# Tuning an antibody Fv against a LysR family regulator

The target is a LysR family transcriptional regulator from Pseudomonadota, possibly a single domain of it.

Target sequence: MNMNSEQLELILEVIDRGNFSAAARALNRVPSAVSMAIANLEAELNLKLFKRSKNDLEPTEIALSIEPHAR

Starting Fv, with heavy (H:) and light (L:) chains each numbered sequentially: VH: QVQLQESGPGLVKPSETLSLTCTVSGGSISDSLLSWIRQPPGKGLEWIGYIDDSGKSNYNPSLRSRVTISVDTSKNQFSLKLSSVTAADTAVYYCARTDLSGYNISNAFDIWGQGTMVTVSS VL: DIQMTQSPSSLSASVGDRVTITCQASQDVGLRLNWYQQKPGKAPKLLIYDASSLQTGVPSRFSGSGSGTDFTFTISSLQPEDIATYYCQQDDGKTDTFGLGTKVDIK

Predicted starting complex, target first:
Amino acid sequence: MNMNSEQLELILEVIDRGNFSAAARALNRVPSAVSMAIANLEAELNLKLFKRSKNDLEPTEIALSIEPHAR
Amino acid sequence: QVQLQESGPGLVKPSETLSLTCTVSGGSISDSLLSWIRQPPGKGLEWIGYIDDSGKSNYNPSLRSRVTISVDTSKNQFSLKLSSVTAADTAVYYCARTDLSGYNISNAFDIWGQGTMVTVSS
Amino acid sequence: DIQMTQSPSSLSASVGDRVTITCQASQDVGLRLNWYQQKPGKAPKLLIYDASSLQTGVPSRFSGSGSGTDFTFTISSLQPEDIATYYCQQDDGKTDTFGLGTKVDIK
Repeated sequence: MNMNSEQLELILEVIDRGNFSAAARALNRVPSAVSMAIANLEAELNLKLFKRSKNDLEPTEIALSIEPHAR
Repeated sequence: QVQLQESGPGLVKPSETLSLTCTVSGGSISDSLLSWIRQPPGKGLEWIGYIDDSGKSNYNPSLRSRVTISVDTSKNQFSLKLSSVTAADTAVYYCARTDLSGYNISNAFDIWGQGTMVTVSS
Repeated sequence: DIQMTQSPSSLSASVGDRVTITCQASQDVGLRLNWYQQKPGKAPKLLIYDASSLQTGVPSRFSGSGSGTDFTFTISSLQPEDIATYYCQQDDGKTDTFGLGTKVDIK
């Protein structure tokens, strides 16, 4: 798995904030840019990192396994 | 292409339970919000509630005491039950889907059924 | 609950006119604001999601703008086929809420 520090920070902020809007504010980006960056990363890795619900994003087990190493 | 089709009785007597089914075809109900919306004749749209693929639901507070939304994943269907109906419940009932598999910010209803008219009358 | 105030309730305009409809949310909904078109006898159709993103297959004369509490929907050049009722809808709260609708007619 080959990710740069910007991609790891992106995953961590989405995990910590639980939605794209809050993560975007923390990263000083627009929400659509954050959502597109996550989608692009998932396509690149052929993995799902999050599952959307009505108001939240839940990290998958793969995303949770990355979290300790990214911190 | 995902399609939604409402089915159920078009006439319901007062005090009885309105029961509708929405059948999802051309795709799975996984990674979806599945919602019911109604529209009384000549009036606007009223959100009734949703259910997701894990069975979590939430309802319009004004209807919550009378509403149950259920999902049957084996039949690719979800349902609405509205108890103790009155003439005020006469409306076109729509089922609608939100696609959660993509990463849109909003949870817009991108696919709607045709709607089914339910009249509450003696 | 989040209340949506949509205005105007109705309007009449000529073919080619610019039409503007507004929605105001009672609290900040970010970009979680969508616009629907409903032609008589038909189900609503999604036009705009995420406040300003155009749904696939929707003509570019339709647009949306705003964030937070104040949102605008615009038809840049009204066409005869745009006779419909338009609804905003927020999905940020515990419940979804639609505006009351704006009926658009041609003069």

Every structure and outcome here is a computed prediction, and none has been checked at the bench.

## Design 1

We begin with H:p.Ile105Gly/L:p.Arg32Tyr/L:p.Asp92His. H:Ile105, in CDR-H3, rests against target Phe20 and Pro31. L:Arg32 hydrogen-bonds to the backbone of target Lys54, and L:Asp92 grazes target Asn55.

The predicted verdict is strongly detrimental, with no reliable bound structure. Glycine removes a hydrophobic side chain and loosens the loop, a plausible cause, though the three changes cannot be separated. The starting design remains the parent.

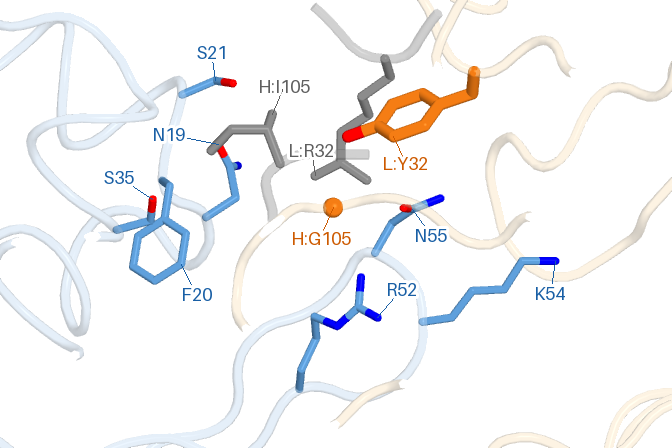
H:p.Ile105Gly/L:p.Arg32Tyr near target Phe20, Pro31 and Lys54, with old side chains in gray, new ones in orange and target residues in blue. The close-ups each come from a single predicted structure, whose polar contacts are dashed; a bond that most other predictions lack is treated as absent in the text.

## Design 2

Next is H:p.Tyr103Trp/H:p.Ile105Gly/L:p.Arg32Tyr, which repeats two of those changes. H:Tyr103 lies against target Phe20, Ser35, Ile38 and Ala39. It hydrogen-bonds to target Glu42 and Lys48, and through its backbone to Ser35.

After these changes, the binder shows a large predicted loss in affinity, and its placement is uncertain. Altering both residues that cover target Phe20 may be too disruptive. The parent stays.

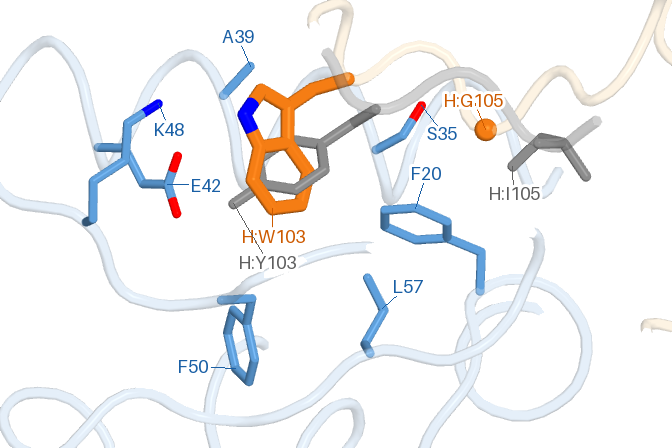
H:p.Tyr103Trp/H:p.Ile105Gly beside target Phe20, Ser35 and Glu42.

## Design 3

H:p.Tyr103Trp now appears alone, replacing the ring that contacts the target's helices and bonds to its Glu42 and Lys48.

This variant is predicted to engage the target less strongly than the parent. Tryptophan keeps the backbone bond to target Ser35 and reaches Phe50 and Leu57, while H:Asp31 gains a salt bridge to target Lys48. However, tyrosine's hydrogen bonds to Glu42 and Lys48 disappear, and broader contact apparently cannot replace them. Tyrosine stays.

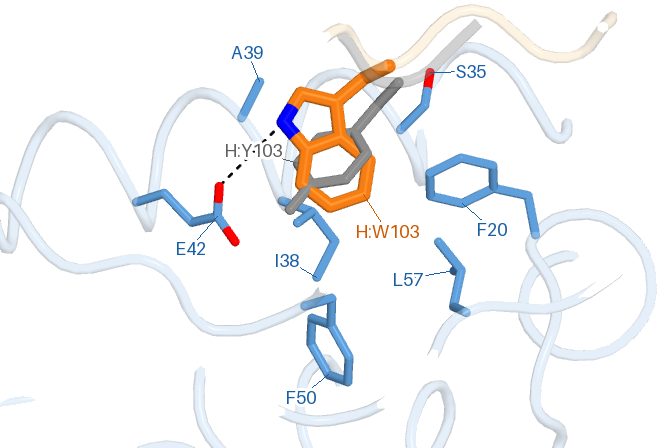
H:p.Tyr103Trp among target Phe20, Ile38, Glu42, Phe50 and Leu57.

## Design 4

H:p.Leu100Asp puts a negative charge where leucine leans on Arg52 and Ser53, in a strand of the target.

When it comes to predicted binding, things get much worse, and no dependable complex emerges. A nearby arginine looks inviting, but a partly buried carboxylate needs well-placed partners to repay the cost of shedding water. It may lack them here. The change is dropped.

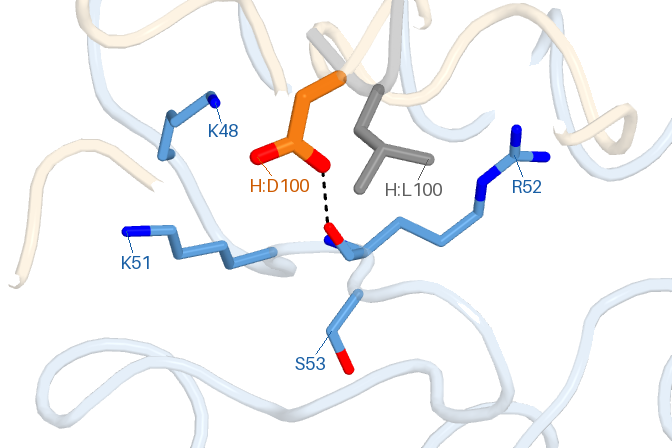
H:p.Leu100Asp near target Lys51, Arg52 and Ser53.

## Design 5

In H:p.Tyr50Gly/H:p.Tyr103Phe/H:p.Asn104Tyr, H:Tyr50 of CDR-H2 starts out against target Lys54, H:Tyr103 bonds to target Glu42 and Lys48, and H:Asn104 only brushes target Arg52.

Swapped into the parent, the trio severely impairs predicted binding and leaves the docking unresolved. Losing a ring beside Lys54, losing a hydroxyl and adding bulk to the loop could each contribute. None is kept.

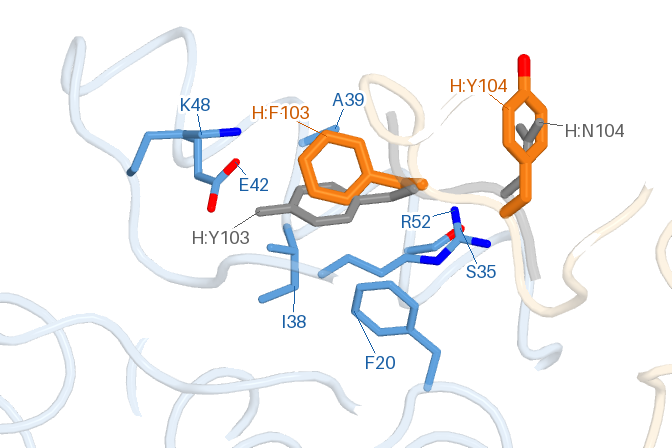
H:p.Tyr103Phe/H:p.Asn104Tyr near target Phe20, Glu42 and Arg52.

## Design 6

Consider H:p.Asp99Glu/H:p.Tyr103Trp. H:Asp99 uses its backbone to bond with target Arg52, while H:Tyr103 sits against the target's helices.

The pair is expected to worsen binding sharply, with no trustworthy binding mode. Tryptophan alone was less damaging, so the longer glutamate probably adds harm, perhaps by distorting the base of CDR-H3. The parent is unchanged.

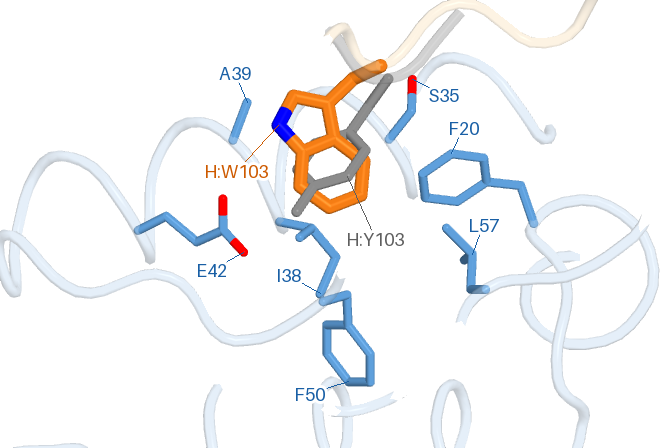
H:p.Tyr103Trp with target Phe20, Ile38 and Glu42.

## Design 7

H:p.Leu100Glu/H:p.Tyr103Trp/H:p.Ile105Gly alters three CDR-H3 side chains. Leucine touches target Arg52 and Ser53, tyrosine the patch around target Ile38, and isoleucine target Phe20 and Pro31.

The computed verdict is heavily detrimental, and the binder finds no convincing position. That fits the earlier trouble with an acid at H:100, but the other changes are suspects too. All are discarded.

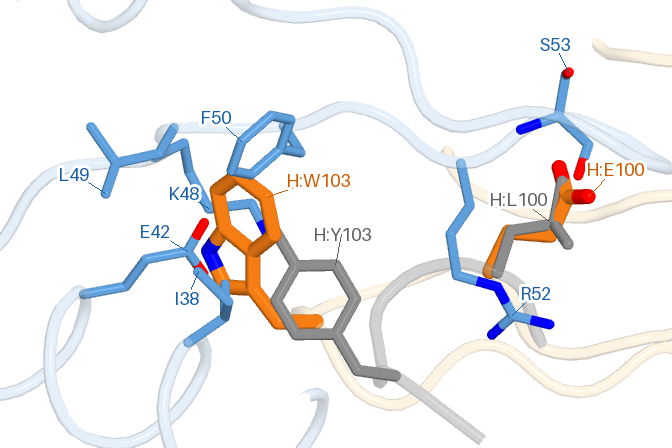
H:p.Leu100Glu/H:p.Tyr103Trp, overlaid on the earlier design's pose, near target Glu42, Arg52 and Ser53.

## Design 8

H:p.Leu100Phe keeps the residue beside target Arg52 and Ser53 hydrophobic but makes it aromatic.

After this change, predicted affinity falls far below the parent's, and the bound arrangement is unclear. Charge therefore cannot be the only concern here. The site may also be too tight for a rigid ring. Leucine stays.

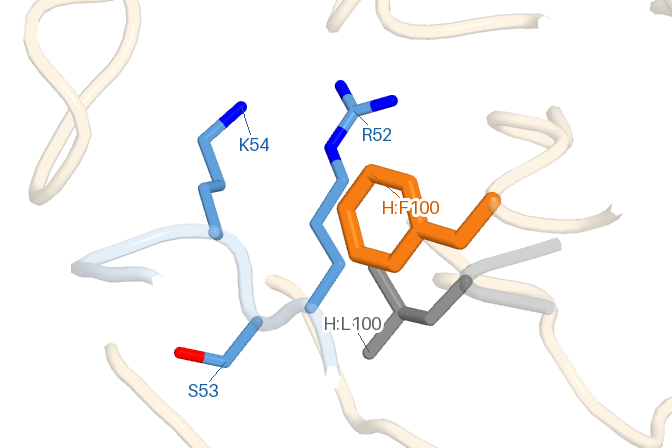
H:p.Leu100Phe beside target Arg52, Ser53 and Lys54.

## Design 9

H:p.Tyr103Asn puts a small amide in place of the ring lying against target Phe20, Ile38 and Ala39.

The variant is modelled to engage the target far less strongly, without a settled orientation. Asparagine can hydrogen-bond, but is probably too short to cover the patch or reach target Glu42. Together with the tryptophan result, this suggests the site prefers both a ring and a hydroxyl. The parent stands.

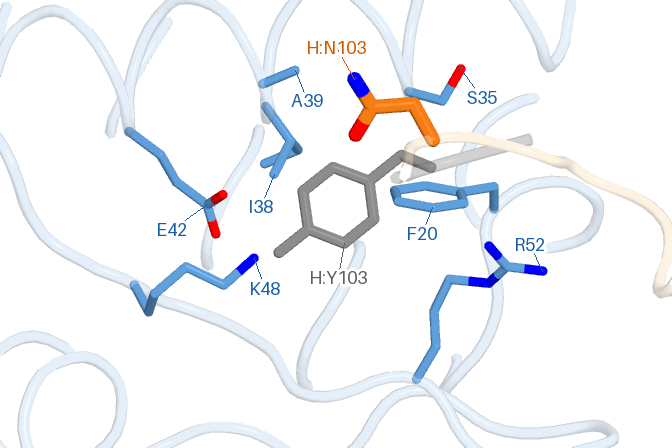
H:p.Tyr103Asn, overlaid on the earlier design's pose, with target Phe20, Ile38 and Glu42.

## Design 10

H:p.Ser101Trp enlarges a CDR-H3 residue that makes only glancing contact with target Lys48.

Here, predicted binding gets better. Tryptophan lies against target Lys48, Phe50, Lys51 and Thr60, where its flat ring likely suits the aromatic surface and the lysines' hydrocarbon stems.

The neighbours adjust too. H:Leu100 shifts its contact from target Ser53 to Lys51 and forms a backbone-to-backbone bond with Arg52, and the H:Ser30 backbone bonds to Lys51. H:Asp31 loses its salt bridge to Lys51, and H:Asp99 its bond to Arg52. This design becomes the parent.

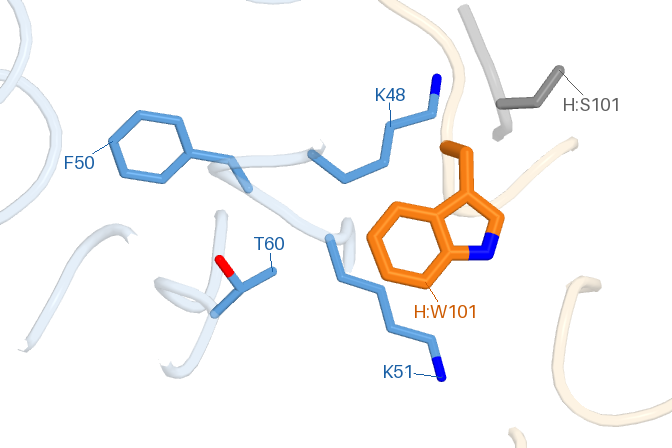
H:p.Ser101Trp against target Lys48, Phe50, Lys51 and Thr60.

## Design 11

Next comes H:p.Asn104Ser/L:p.Asp92Thr. In the new parent, both residues bond through their backbones, H:Asn104 to target Arg52 and L:Asp92 to target Asn55.

Swapped in together, the changes boost predicted binding. Serine keeps the Arg52 bond, threonine only skims Asn55, and the L:Gly93 backbone gains a bond to target Lys54. The loops may settle more comfortably, but the contacts do not clearly explain the gain or assign it to either change. Both carry forward.

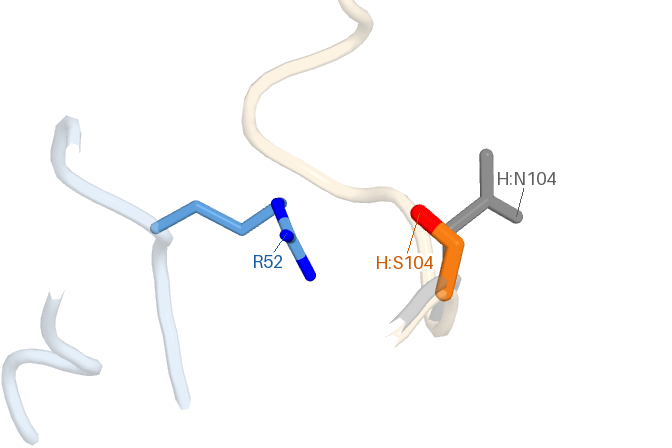
H:p.Asn104Ser beside target Arg52.

## Design 12

Consider H:p.Leu100Ala/L:p.Gly30Asp. H:Leu100 touches target Lys51 and Arg52 and shares a backbone bond with the latter. L:Gly30, in CDR-L1, has no consistent contact.

The pair is expected to leave binding about where it was. Alanine retains the Lys51 contact and the backbone bond, and aspartate hydrogen-bonds to target Ser21. H:Leu33 moves from target Lys54 to Arg52 and Ser53, while L:Leu31 loses contact with target Pro31. Gains and losses may cancel, and the parent is kept.

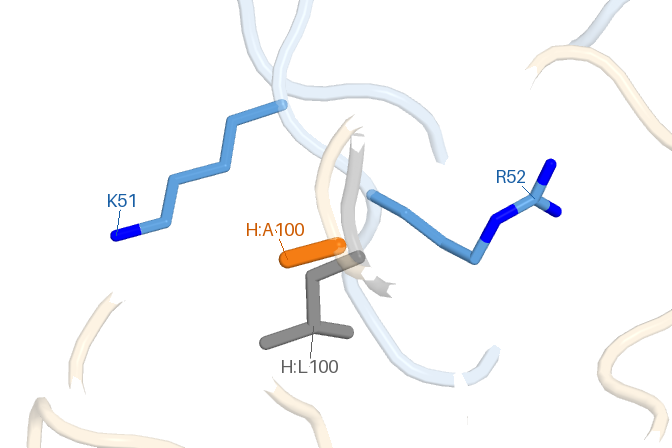
H:p.Leu100Ala with target Lys51 and Arg52.

## Design 13

H:p.Leu100Ala is now tried alone, trimming the side chain that touches target Lys51 and Arg52.

The predicted verdict is inconsequential. The backbone bond survives and H:Leu33 again moves onto target Arg52 and Ser53, though H:Ile105 and H:Ser106 lose backbone bonds to Arg52. At least with H:Trp101 present, position 100 seems to need little side chain, whereas charge or a ring fared badly in the starting design. The parent does not change.

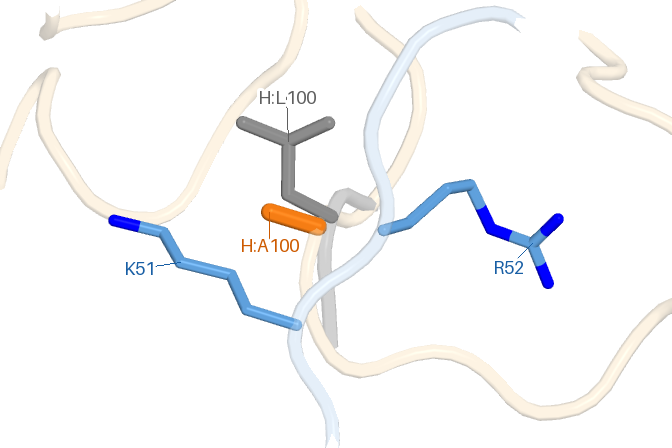
H:p.Leu100Ala on its own beside target Lys51 and Arg52.

## Design 14

In H:p.Leu33Phe/H:p.Tyr103Phe/H:p.Ser106Lys, the parent's H:Leu33 contacts target Lys54, H:Tyr103 bonds to target Glu42 and Ser35, and the H:Ser106 backbone bonds to target Arg52.

After these changes, the binder suffers a steep predicted loss in affinity and cannot be placed reliably. Possible causes include crowding at H:33, the missing hydroxyl and a new positive charge near Arg52. The set is dropped.

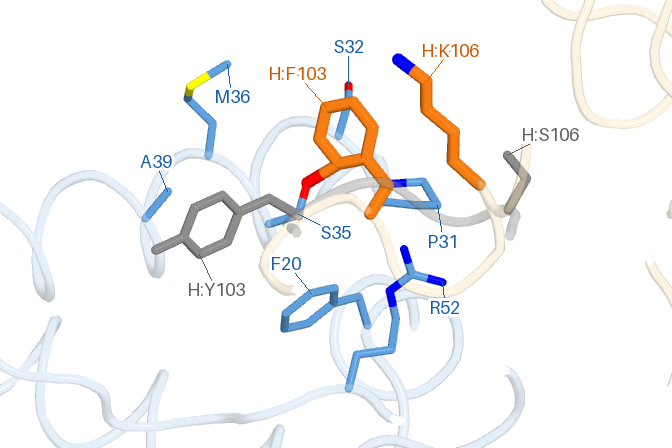
H:p.Tyr103Phe/H:p.Ser106Lys near target Phe20, Ser35 and Arg52.

## Design 15

H:p.Tyr50His/H:p.Ile105Val/L:p.Asp91Arg involves both chains. H:Tyr50 flanks target Lys54, to which the L:Asp91 backbone bonds. H:Ile105 covers target Phe20 and Pro31 and makes a backbone bond to Arg52.

This variant is predicted to engage the target much less strongly, with no credible docked structure. Reversing a charge near Lys54 could cause repulsion, although the two smaller side chains may also weaken the fit. The parent remains.

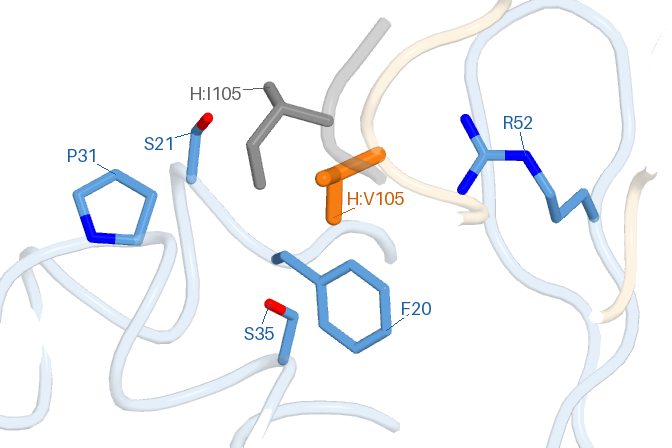
H:p.Ile105Val, overlaid on the earlier design's pose, near target Phe20, Pro31 and Arg52.

## Design 16

H:p.Trp101Ser/H:p.Tyr103Trp/H:p.Asn107Ser replaces the tryptophan beside target Phe50 and Lys51, the tyrosine bonded to target Glu42, and an asparagine bonded to target Arg52 and the Lys54 backbone.

With this combination, predicted binding gets worse. H:Ser101 makes no lasting contact, and the backbone bonds that arrived with H:Trp101 vanish. H:Trp103 spreads widely but lacks the Glu42 bond, and H:Ser107 keeps only the Lys54 bond. The result agrees with the earlier single changes at H:101 and H:103. Nothing carries forward.

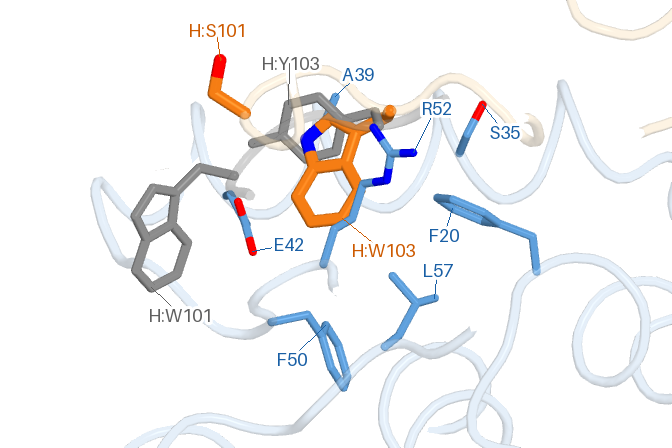
H:p.Trp101Ser/H:p.Tyr103Trp near target Phe20, Glu42, Phe50 and Arg52.

## Design 17

In H:p.Ser30Thr/H:p.Gly102Leu/H:p.Asn107Ser, the H:Ser30 backbone starts out bonded to target Lys51. H:Gly102 lightly touches target Arg52, and H:Asn107 bonds to Arg52 and the Lys54 backbone.

Swapped into the parent, these changes impair predicted binding. H:Thr30 loses the Lys51 bond, but H:Ser107 keeps asparagine's bonds, and H:Leu102 and H:Ser104 each gain one to Arg52. The contacts alone do not explain the decline, though replacing glycine might strain the loop. The parent is retained.

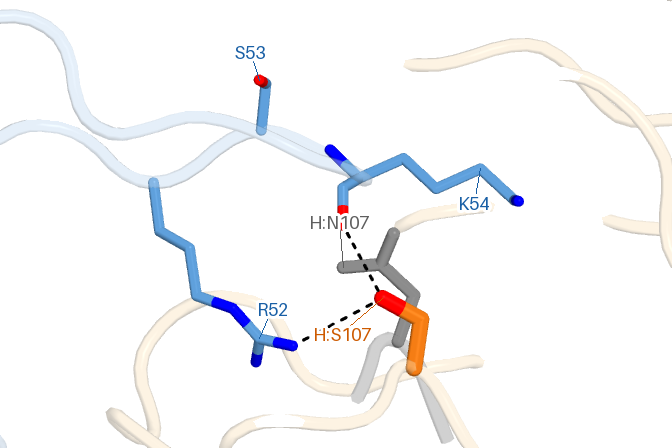
H:p.Asn107Ser beside target Arg52, Ser53 and Lys54.

## Design 18

Consider H:p.Leu100Ala/H:p.Asn107Asp/L:p.Arg32Tyr. H:Leu100 touches target Lys51 and Arg52, and H:Asn107 bonds to Arg52 and the Lys54 backbone. L:Arg32 bonds to target Asn55 and the Lys54 backbone, but holds its positive charge close to that lysine's.

The combination is expected to improve binding. H:Asp107 forms a salt bridge with Arg52, contacts Lys54 and Asn55, and bonds to the Asn55 backbone. L:Tyr32 rests on Asn55, and H:Ala100 keeps its backbone bond. H:Asp52 gains a bond to target Ser53 and H:Lys56 a salt bridge to target Glu58, while L:Asp91 and L:Gly93 lose their bonds to Lys54.

Alanine alone was neutral, so better charge matching by the other two changes is a likely explanation, though neither is isolated. L:Tyr32 also appeared in two poor designs, both containing H:Gly105. All three changes are kept.

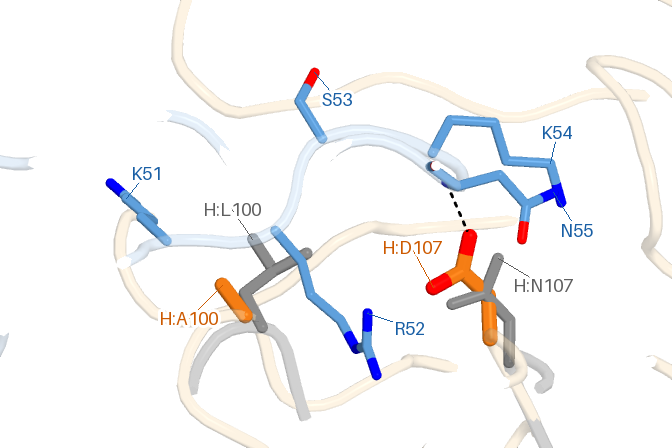
H:p.Leu100Ala/H:p.Asn107Asp along target Lys51, Arg52, Lys54 and Asn55.

## What this target wants

Design 18 is the best overall, with a confidently modelled interface and far better predicted binding than the start. It carries H:p.Leu100Ala/H:p.Ser101Trp/H:p.Asn104Ser/H:p.Asn107Asp/L:p.Arg32Tyr/L:p.Asp92Thr.

Final sequence: VH: QVQLQESGPGLVKPSETLSLTCTVSGGSISDSLLSWIRQPPGKGLEWIGYIDDSGKSNYNPSLRSRVTISVDTSKNQFSLKLSSVTAADTAVYYCARTDAWGYSISDAFDIWGQGTMVTVSS VL: DIQMTQSPSSLSASVGDRVTITCQASQDVGLYLNWYQQKPGKAPKLLIYDASSLQTGVPSRFSGSGSGTDFTFTISSLQPEDIATYYCQQDTGKTDTFGLGTKVDIK

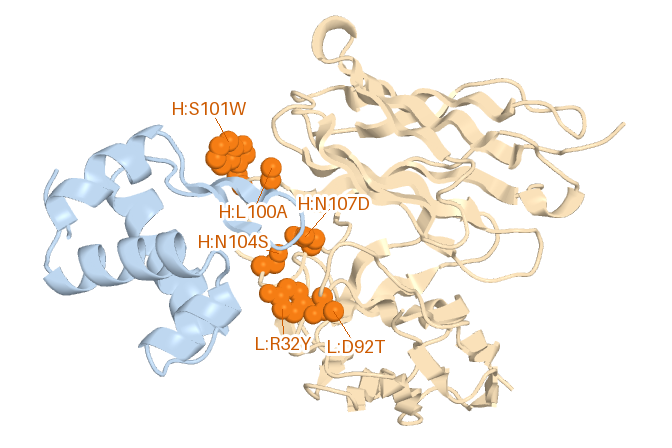
The final complex, with the target in pale blue, the binder in pale orange and side chains that differ from the start as orange spheres.

The predictions favor an interface carried by CDR-H3, with tryptophan at H:101 against target Lys48, Phe50, Lys51 and Thr60, and tyrosine at H:103 bonded to target Glu42. Isoleucine at H:105, over target Phe20 and Pro31, and H:Tyr50, beside target Lys54, also look worth keeping, though they were only changed in combinations.

Along the target's basic stretch, the models favor backbone bonds to Arg52 from small residues at H:100, H:104 and H:106. They also favor precisely placed acids: H:Asp53 at Lys51, H:Asp107 at Arg52 and L:Asp96 at Lys54, with neutral tyrosine nearby at L:32.

They argue against acids or a ring at H:100, against trading away H:Tyr103 and, more tentatively, against adding positive charge near target Arg52 and Lys54.